# Designing a minibinder for a PepSY domain-containing protein

The target is a PepSY domain-containing protein from Chloroflexota.

Target sequence: MSLKSNKIRSISKKVYKKFPDLKNVTPTIVEQSLPNVDNSKDTNPTSHYQITYKSIAQLPDGNTMNKIVKVLANSNGKIIKMSLSK

Starting binder sequence: MSARQRVVLRMVRNLRIYFNLMGMTPAKRAILDRFERDARAGRMPSARDYRAYFRELERVAPDDARILRGMLRSLEADLRRLQ

Here is the predicted structure of the unmutated complex.
């Protein structure tokens, strides 16, 4: 495993604090090599991870609401970007 | 194809990967398509040319400005290594 589970757990705690309705969602993880997305002194491509949390909520009127949170993190577990989309 | 063209095109590919991960839009795709076409055609003789495309991307993706600046630094480092 390239991104350690304790780092995924730490990232998830931050996501759950901002979006408590995602607490029991199992995230999906995509690894990609990207150059300098963390604006570091090392400009060579390094592994980065997109961690996606998606939930579907049933509304009282029978409609559904999707919530998608995407996190980009480096291999040390530093969050580079967190975004909410629908 | 020149070494400079290859380095610039590799950066366009990395930008597509990044935006595909974090959220591609028609506006971003249109800019990247033009950037790619100009790079392939050899229409980017100076740093001003690719920096203009990075500014266009920052305009349509302001939340990505810090990341885009880091990727630009990587492009410029790669181009310096050709000298």
């Amino acid at each position: 495993m390239s991104l350690k589970s304790n780092k995924i757990r730490s990232i998830s705690k931050k996501v759950y604090k901002k979006f408590p309705d995602l607490k029991n969602v199992t995230p999906t993880i995509v690894e990609q090599s990207l150059p300098n997305v963390d604006n570091s002194k090392d400009t060579n491509p390094t592994s980065h991870y997109q961690i996606t949390y998606k939930s579907i909520a049933q509304l009282p009127d029978g409609n559904t609401m999707n919530k998608i949170v995407k996190v980009l993190a480096n291999s040390n577990g530093k969050i580079i970007k967190m975004s909410l989309s629908k | 194809m020149s070494a400079r063209q290859r380095v610039v095109l590799r950066m366009v590919r990395n930008l597509r990967i990044y935006f595909n991960l974090m959220g591609m839009t028609p506006a971003k795709r249109a800019i990247l398509d033009r950037f790619e076409r100009d790079a392939r055609a050899g229409r980017m003789p100076s740093a001003r040319d690719y920096r203009a495309y990075f500014r266009e991307l920052e305009r349509v993706a302001p939340d990505d400005a810090r990341i885009l600046r880091g990727m630009l630094r990587s492009l410029e480092a790669d181009l310096r290594r050709l000298q």

Nothing here is measured in a lab: every structure and every outcome is a computer model's prediction.

## Round 1: Y18R and L21A

The Y18R/L21A variant's engagement with the target likely fades sharply. In the starting binder's first helix, Tyr18 rests against the target's Leu34 and Leu72, while Leu21 meets the target's Gln32 and Gln50 and makes a backbone hydrogen bond to the latter.

After the replacements, the model cannot place the binder reliably. Putting a charge beside two leucines and shortening a nonpolar side chain could each be costly, but their effects cannot be separated. The starting design remains the running best.

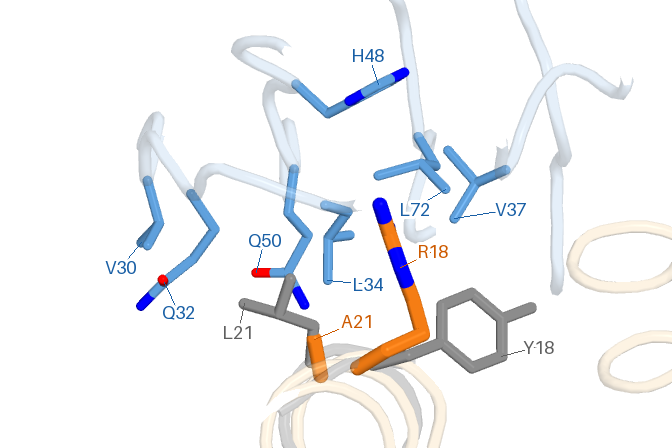
Y18R and L21A overlaid on the earlier pose near target Gln32, Leu34, Gln50 and Leu72, with old side chains gray, new ones orange and target residues blue. Each close-up shows one of several predicted models, with close polar atoms joined by dashes; the discussion ignores those that don't recur across predictions.

## Round 2: D64S and I67E

Once D64S and I67E are made, the predicted interaction is badly undermined. The binder's Asp64, in a loop, forms a salt bridge with target Lys81. Its Ile67, in the fourth helix, sits against target Val37, Ile80 and Lys81.

No dependable binding arrangement emerges for the variant. Serine cannot keep the salt bridge, and glutamate brings charge to a largely nonpolar contact, so either may be responsible. Neither is kept.

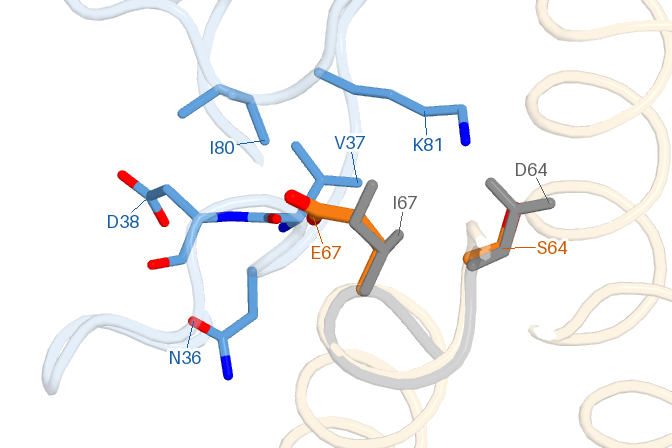
D64S and I67E overlaid on the earlier pose, beside target Val37, Ile80 and Lys81.

## Round 3: M71F

The model suggests that M71F leaves affinity far lower than before. Met71, in the binder's fourth helix, lies against target Pro35 and Val37, whereas the phenylalanine variant has no clear placement. Both side chains are hydrophobic, so shape may be the issue: methionine can bend into spaces that a rigid ring cannot. Met71 stays.

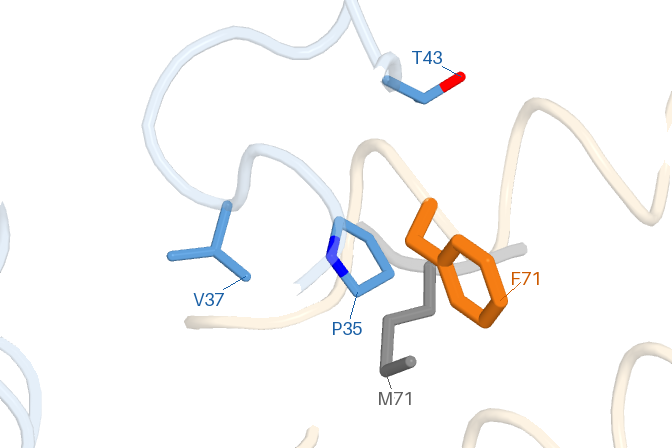
M71F with target Pro35, Val37 and Thr43.

## Round 4: G70N

If we introduce G70N, we can expect tighter binding. Gly70, in the binder's fourth helix, offers a backbone hydrogen bond to target Asn36. Asparagine instead bonds to the backbone of target Val37 and nestles against Val37 and Ser40, plausibly giving a better hold on this loop.

Nearby, binder Arg73 trades a hydrogen bond to target Asn39 for contact with Ser40. Binder Met71 loses target Pro35, and binder Ser74 loses its bond to the backbone of target Thr43. Even so, G70N becomes part of the running best.

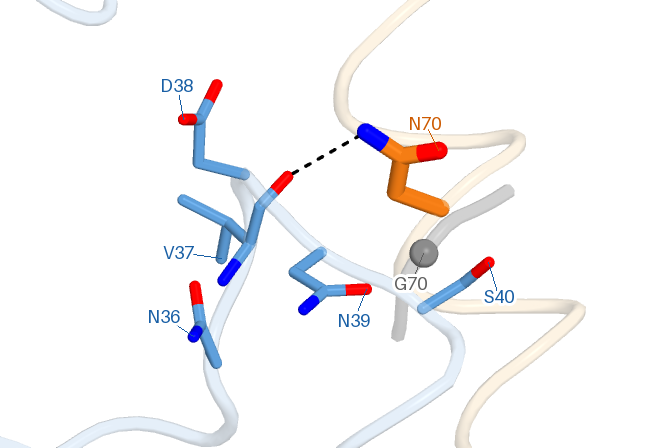
G70N beside the target stretch from Asn36 to Ser40.

## Round 5: M22F

If the binder takes on M22F, its engagement will likely be severely impaired. Met22, in the first helix, contacts target Lys70, Leu72 and Lys81. Phenylalanine keeps all three and adds target Ser83, but neighboring binder Leu21 loses its backbone hydrogen bond to target Gln50. In this setting, the ring may gain its extra contact at a neighbor's expense. The replacement is not kept.

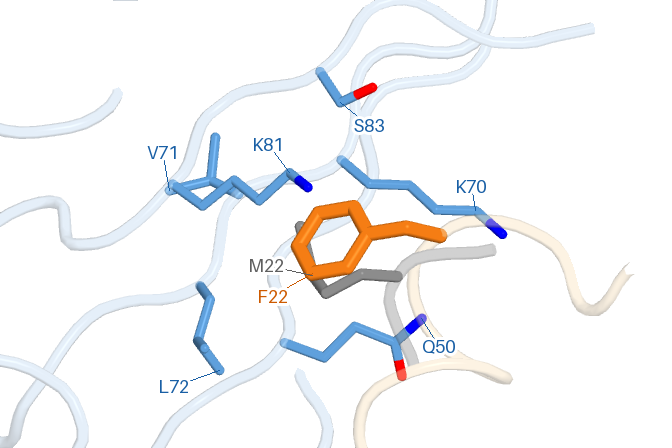
M22F among target Gln50, Lys70, Leu72, Lys81 and Ser83.

## Round 6: N14Y and M22F

Next come N14Y and M22F together. Predicted affinity: roughly maintained. In the first helix, binder Asn14 touches target Pro35, while tyrosine also reaches Ser33, Leu34 and Pro45. Binder Phe22 again adds target Ser83.

Binder Leu21 gains target Leu72 but loses Gln32 and the bond to Gln50, and binder Ile67 loses target Lys81. Binder Met71 and Ser74 recover the contacts lost in round 4.

Comparison with round 5 shows Tyr14 offsetting the predicted cost of Phe22, perhaps through its broad aromatic surface. The pair only breaks even, so the running best is unchanged.

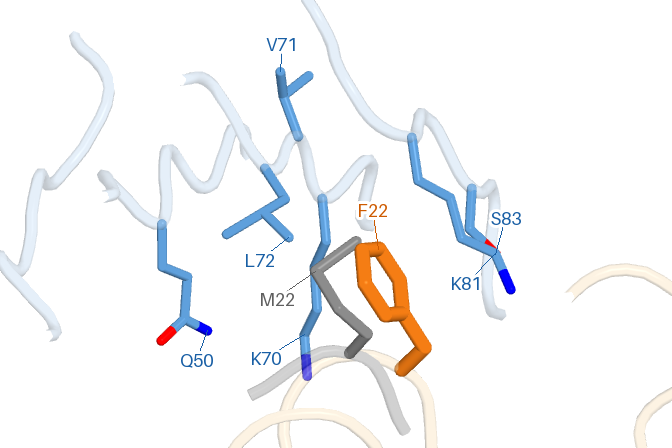
M22F in this variant, with target Lys70, Leu72, Lys81 and Ser83.

## Round 7: L21F

The L21F variant's engagement with the target likely fades a great deal. In the running best, Leu21 contacts target Gln32 and Gln50, with backbone hydrogen bonds to Gln50 and Lys70. Phenylalanine spreads across target Val30, Glu31, Gln32, Leu34 and Gln50 but makes neither bond.

Binder Met22, Asn70 and Ser74 also lose contact with target Lys70, Ser40 and Thr43, respectively. Lying in this direction, the ring seems to unsettle the wider interface, and the variant is set aside.

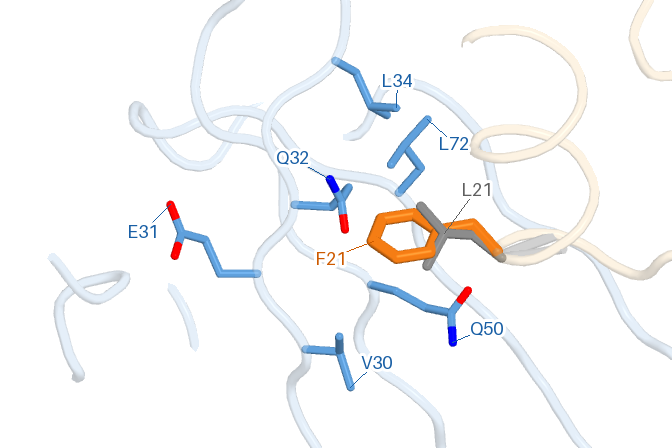
L21F with target Val30, Glu31, Gln32, Leu34 and Gln50.

## Round 8: M22F and R81K

Once M22F and R81K are made, the modeled interaction is greatly weakened. Binder Phe22 adds target Ser83 to methionine's contacts, as before. In the fourth helix, binder Arg81 only grazes target Thr43, and lysine there finds no consistent partner. M22F alone already carries a large penalty, and R81K does not rescue it. Neither is carried forward.

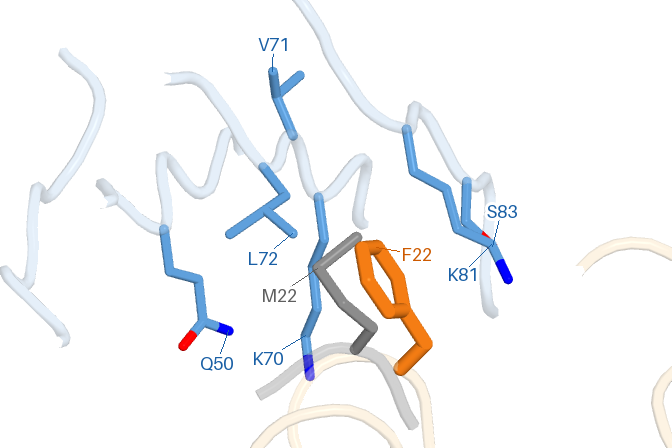
M22F facing target Lys70, Leu72, Lys81 and Ser83.

## Round 9: I67H

The model suggests that I67H leaves affinity much lower than before. Binder Ile67 fits against target Val37, Ile80 and Lys81, but with histidine the binder's position becomes uncertain. A flat, polar ring is probably a poor substitute for a branched hydrocarbon here, which also fits the glutamate variant in round 2. Ile67 stays.

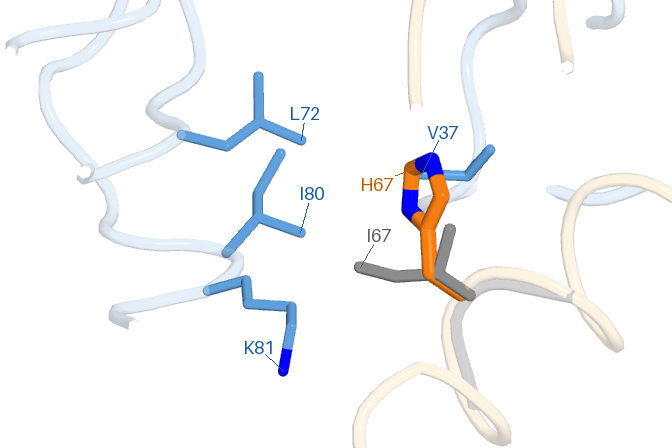
I67H near target Val37, Leu72, Ile80 and Lys81.

## Round 10: L21F and M22F

If the binder takes on both L21F and M22F, its engagement will likely be enhanced. Where binder Leu21 meets target Gln32 and Gln50, Phe21 now lies against Gln50, Ile51, Lys70 and Val71, retaining the backbone hydrogen bond to Lys70. Binder Phe22 covers target Lys70, Leu72, Lys81 and Ser83. Binder Met71 regains target Pro35, and binder Ser74 again bonds to the backbone of target Thr43.

Each replacement alone is predicted to be very damaging, so the benefit belongs to the pair. Phe21 has a different footprint than in round 7, suggesting that the two rings settle together onto the target's strands, where lysine's long hydrocarbon stem can serve as a packing surface. Both join the running best.

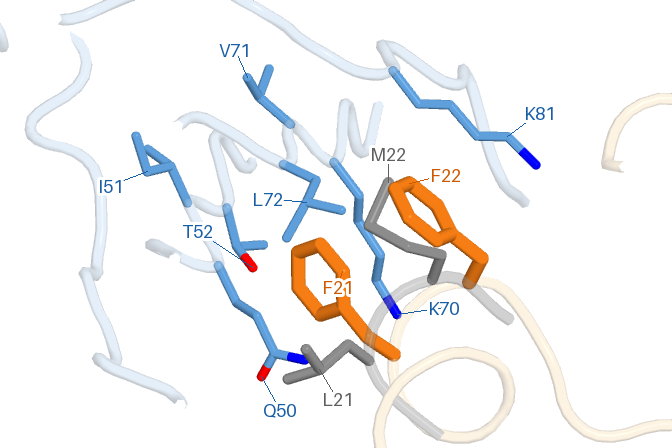
L21F and M22F with target Gln50, Ile51, Lys70, Val71, Leu72 and Lys81.

## Round 11: D64Q and N70D

The replacements are D64Q and N70D. Predicted affinity: much worse. Binder Asp64 pairs with target Lys81, while binder Asn70 bonds to the backbone of target Val37 and touches Val37 and Ser40. The variant yields no trustworthy complex.

Glutamine removes the salt bridge's negative charge, and aspartate lacks asparagine's side-chain hydrogen bond donor. Either loss could matter, and both replacements are dropped.

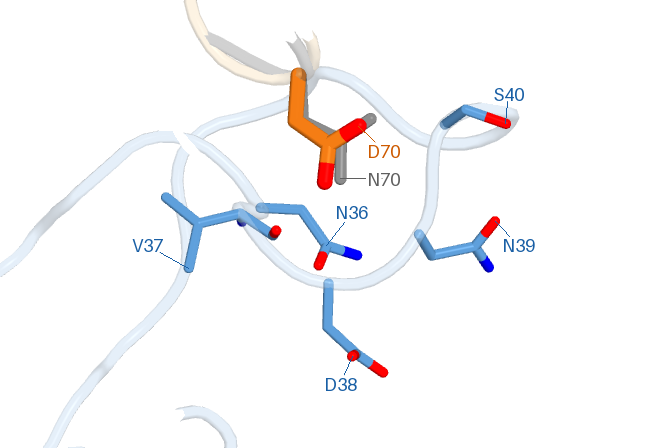
N70D overlaid on the earlier pose, beside target Val37, Asp38 and Ser40.

## Round 12: F22Q and N70H

The F22Q/N70H variant's engagement likely falls away steeply. Binder Phe22 covers target Lys70, Leu72, Lys81 and Ser83, and binder Asn70 holds the target loop at Val37. With both replaced, the model finds no convincing way to seat the binder. Glutamine breaks up the aromatic pair and histidine may fit the loop poorly, though their shares are unknown. The running best stands.

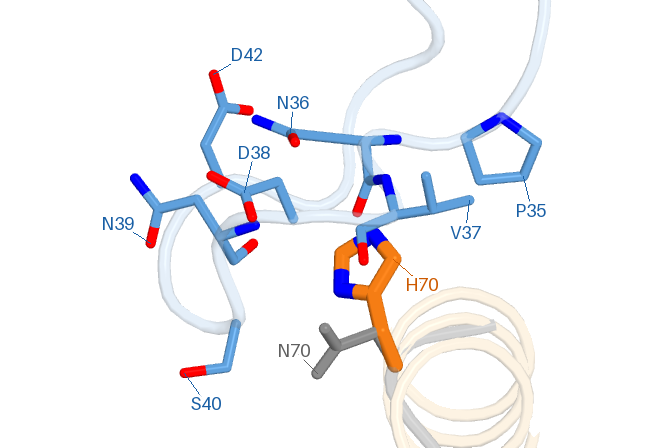
N70H overlaid on the earlier pose, near target Asn36, Val37 and Ser40.

## Round 13: N14Y and Y18W

Once N14Y and Y18W are made, the predicted interaction is strengthened. Binder Tyr14 touches target Leu34 and Pro35, just as Asn14 does in the running best. One helical turn along, binder Tyr18 contacts only target Leu72, while tryptophan extends to Ile80 and Lys81 as well.

Binder Phe21, Ile67 and Met71 give up target Ile51, Ile80 and Pro35, respectively. The larger side chains may more than compensate by burying nonpolar surface, but neither replacement can take the credit alone. Both enter the running best.

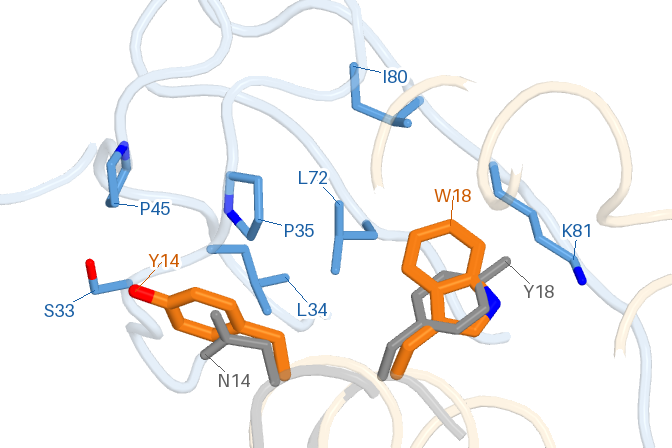
N14Y and Y18W with target Leu34, Pro35, Leu72, Ile80 and Lys81.

## Round 14: I17Q and S74H

If we introduce I17Q and S74H, we can expect looser binding. Binder Ile17, in the first helix, presses against target Gln32 and Leu34, whereas glutamine merely brushes that area. Binder Ser74 contacts target Pro35 and Thr43 and bonds to the Thr43 backbone. Histidine instead touches target Pro35, Asn36 and Ser40, bonding to the backbones of Asn36 and Asn39.

The new bonds may not repay the lost packing at binder position 17, or leaving target Thr43 may itself be costly. Neither replacement is kept.

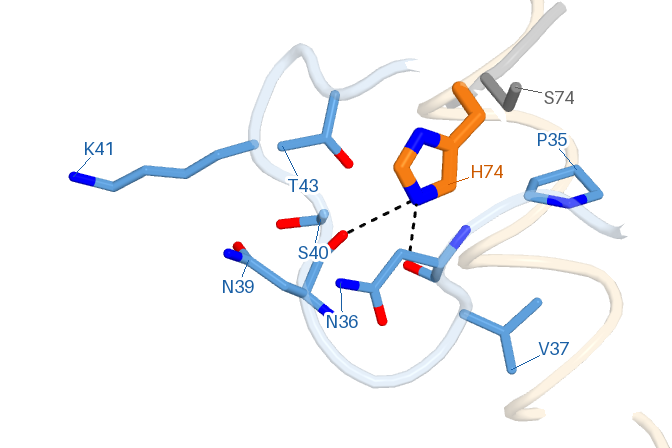
S74H among target Pro35, Asn36, Asn39, Ser40 and Thr43.

## Round 15: S74L

The model suggests that S74L leaves affinity about where it was. Leucine gives up serine's bond to the backbone of target Thr43, keeps contact with Pro35 and Thr43, and adds Val37 and Ser40. Binder Asp78 also begins to touch and hydrogen-bond to target Thr43. The gains and the loss appear to cancel, and the running best keeps Ser74.

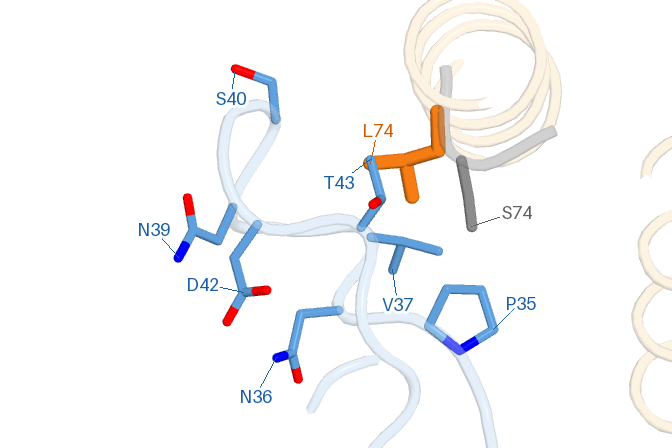
S74L beside target Pro35, Val37, Ser40 and Thr43.

## Round 16: Q5R and F22M

If the binder takes on Q5R and F22M, its engagement will likely be heavily impaired. Position 5, in the first helix, has no lasting contact with the target as either residue. Restoring binder Met22 keeps target Lys81 but loses Lys70, Leu72 and Ser83, although binder Phe21 picks up target Leu72. That shrunken footprint makes F22M the likelier cause, without proving it. Both replacements are discarded.

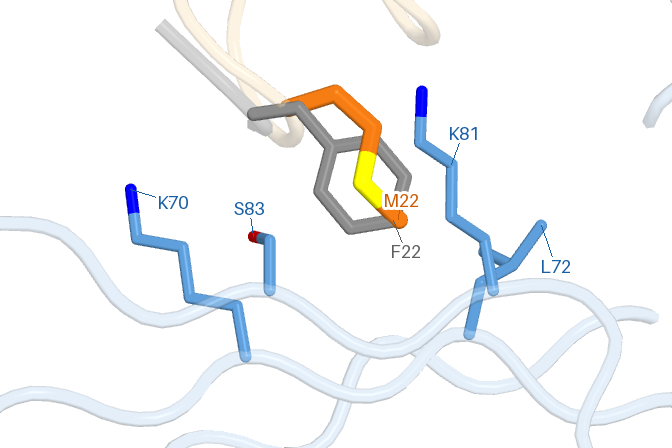
F22M with target Lys70, Leu72, Lys81 and Ser83.

## Round 17: F21L

This round makes F21L. Predicted affinity: greatly reduced. Binder Phe21 contacts target Gln50, Lys70 and Val71 and makes a backbone hydrogen bond to Lys70. Leucine retains only the Gln50 contact. As in round 5, leucine beside binder Phe22 fares poorly, supporting the idea that the two rings work as a unit. Phe21 stays.

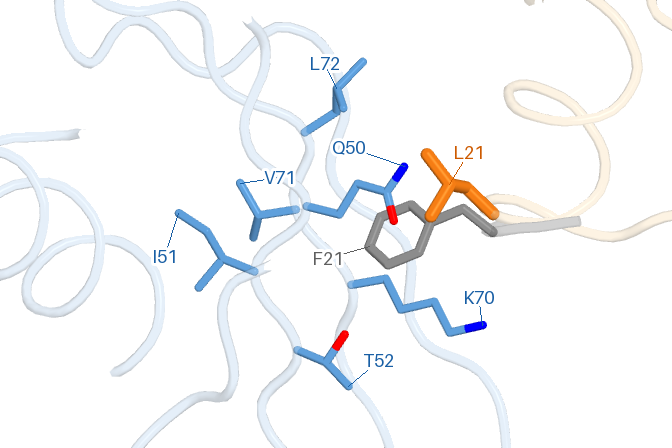
F21L near target Gln50, Lys70 and Val71.

## Round 18: M11F and I17G

The M11F/I17G variant's engagement likely fades dramatically. In the first helix, phenylalanine turns binder Met11's glancing contact with target Pro35 into a firmer one. Glycine, however, loses binder Ile17's hold on target Gln32 and Leu34 and scarcely reaches Gln50.

The whole binder shifts. Its Asn70 no longer rests on target Val37, and its Ser74 loses both target Pro35 and the bond to Thr43. Glycine removes a side chain and tends to destabilize helices, so it is a plausible cause, though the new ring could contribute. Neither replacement is kept.

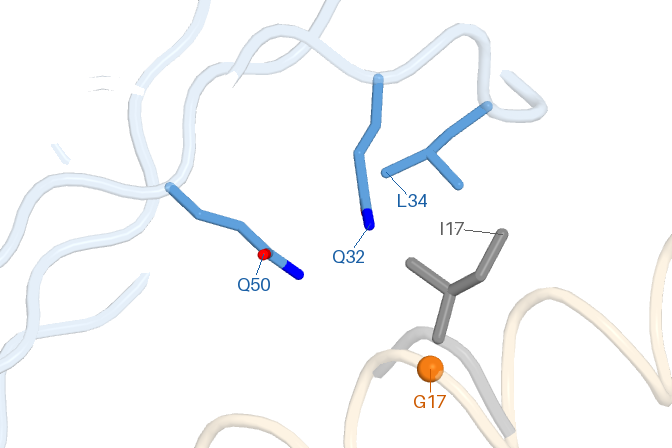
I17G with target Gln32, Leu34 and Gln50.

## Round 19: F22M and R81K

Once F22M and R81K are made, the computed interaction is severely undermined. Binder Met22 again retains only target Lys81 from phenylalanine's broad footprint. Binder Arg81 hydrogen-bonds to target Asn44 in the running best, while the shorter lysine only skims it. The resemblance to round 16 points toward F22M, although the lost bond may add to the cost. The running best is unchanged.

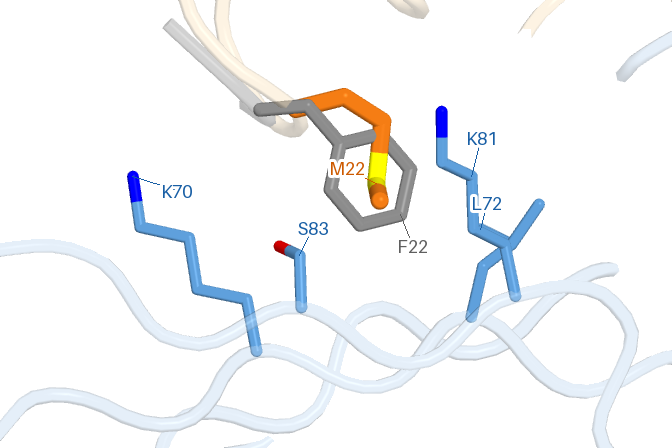
F22M in this variant, beside target Lys70, Leu72, Lys81 and Ser83.

## The overall best design

The best design is the one from round 13, carrying N14Y, Y18W, L21F, M22F and G70N. It is predicted to bind far better than the start, and the model is confident in its interface.

Final binder sequence: MSARQRVVLRMVRYLRIWFNFFGMTPAKRAILDRFERDARAGRMPSARDYRAYFRELERVAPDDARILRNMLRSLEADLRRLQ

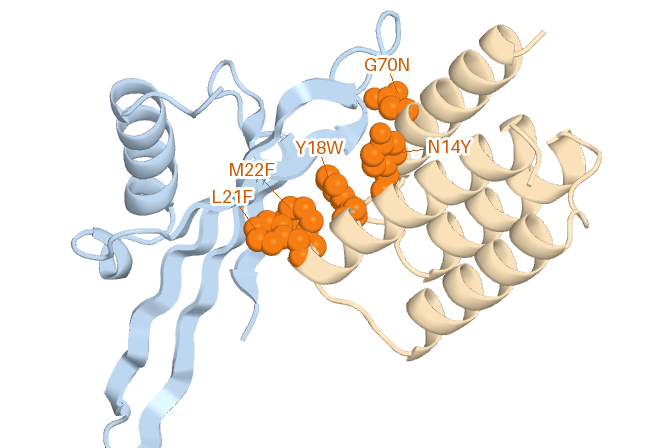
The whole final complex, with the target pale blue, the binder pale orange and the side chains that differ from the start as orange spheres.

## What this target wants from a binder

The predictions favor a broad aromatic face on the binder's first helix, laid across the target's strands. Binder Phe21 covers target Gln50, Lys70 and Val71, while binder Phe22 covers target Lys70, Leu72, Lys81 and Ser83. These rings help only as a pair, which testing them singly would miss. Binder Tyr14 and Trp18, favored together, extend the face to target Leu34, Pro35 and Ile80, and nonpolar Ile17 on the binder appears to suit target Gln32 and Leu34.

On the fourth helix, the predictions favor branched, hydrophobic Ile67, flexible Met71 and hydrogen-bonding Asn70, all gathered around target Val37. Binder position 74 is more tolerant, accepting serine or leucine. It also seems prudent to keep binder Asp64 opposite target Lys81 and binder Arg81 near target Asn44, though neither is tested alone.

In the binder, the predictions argue against splitting the phenylalanine pair, placing a polar residue at 67 or putting phenylalanine at 71. With less certainty, because the evidence comes from double replacements, they also discourage arginine at 18, glutamine or glycine at 17, and aspartate or histidine at 70.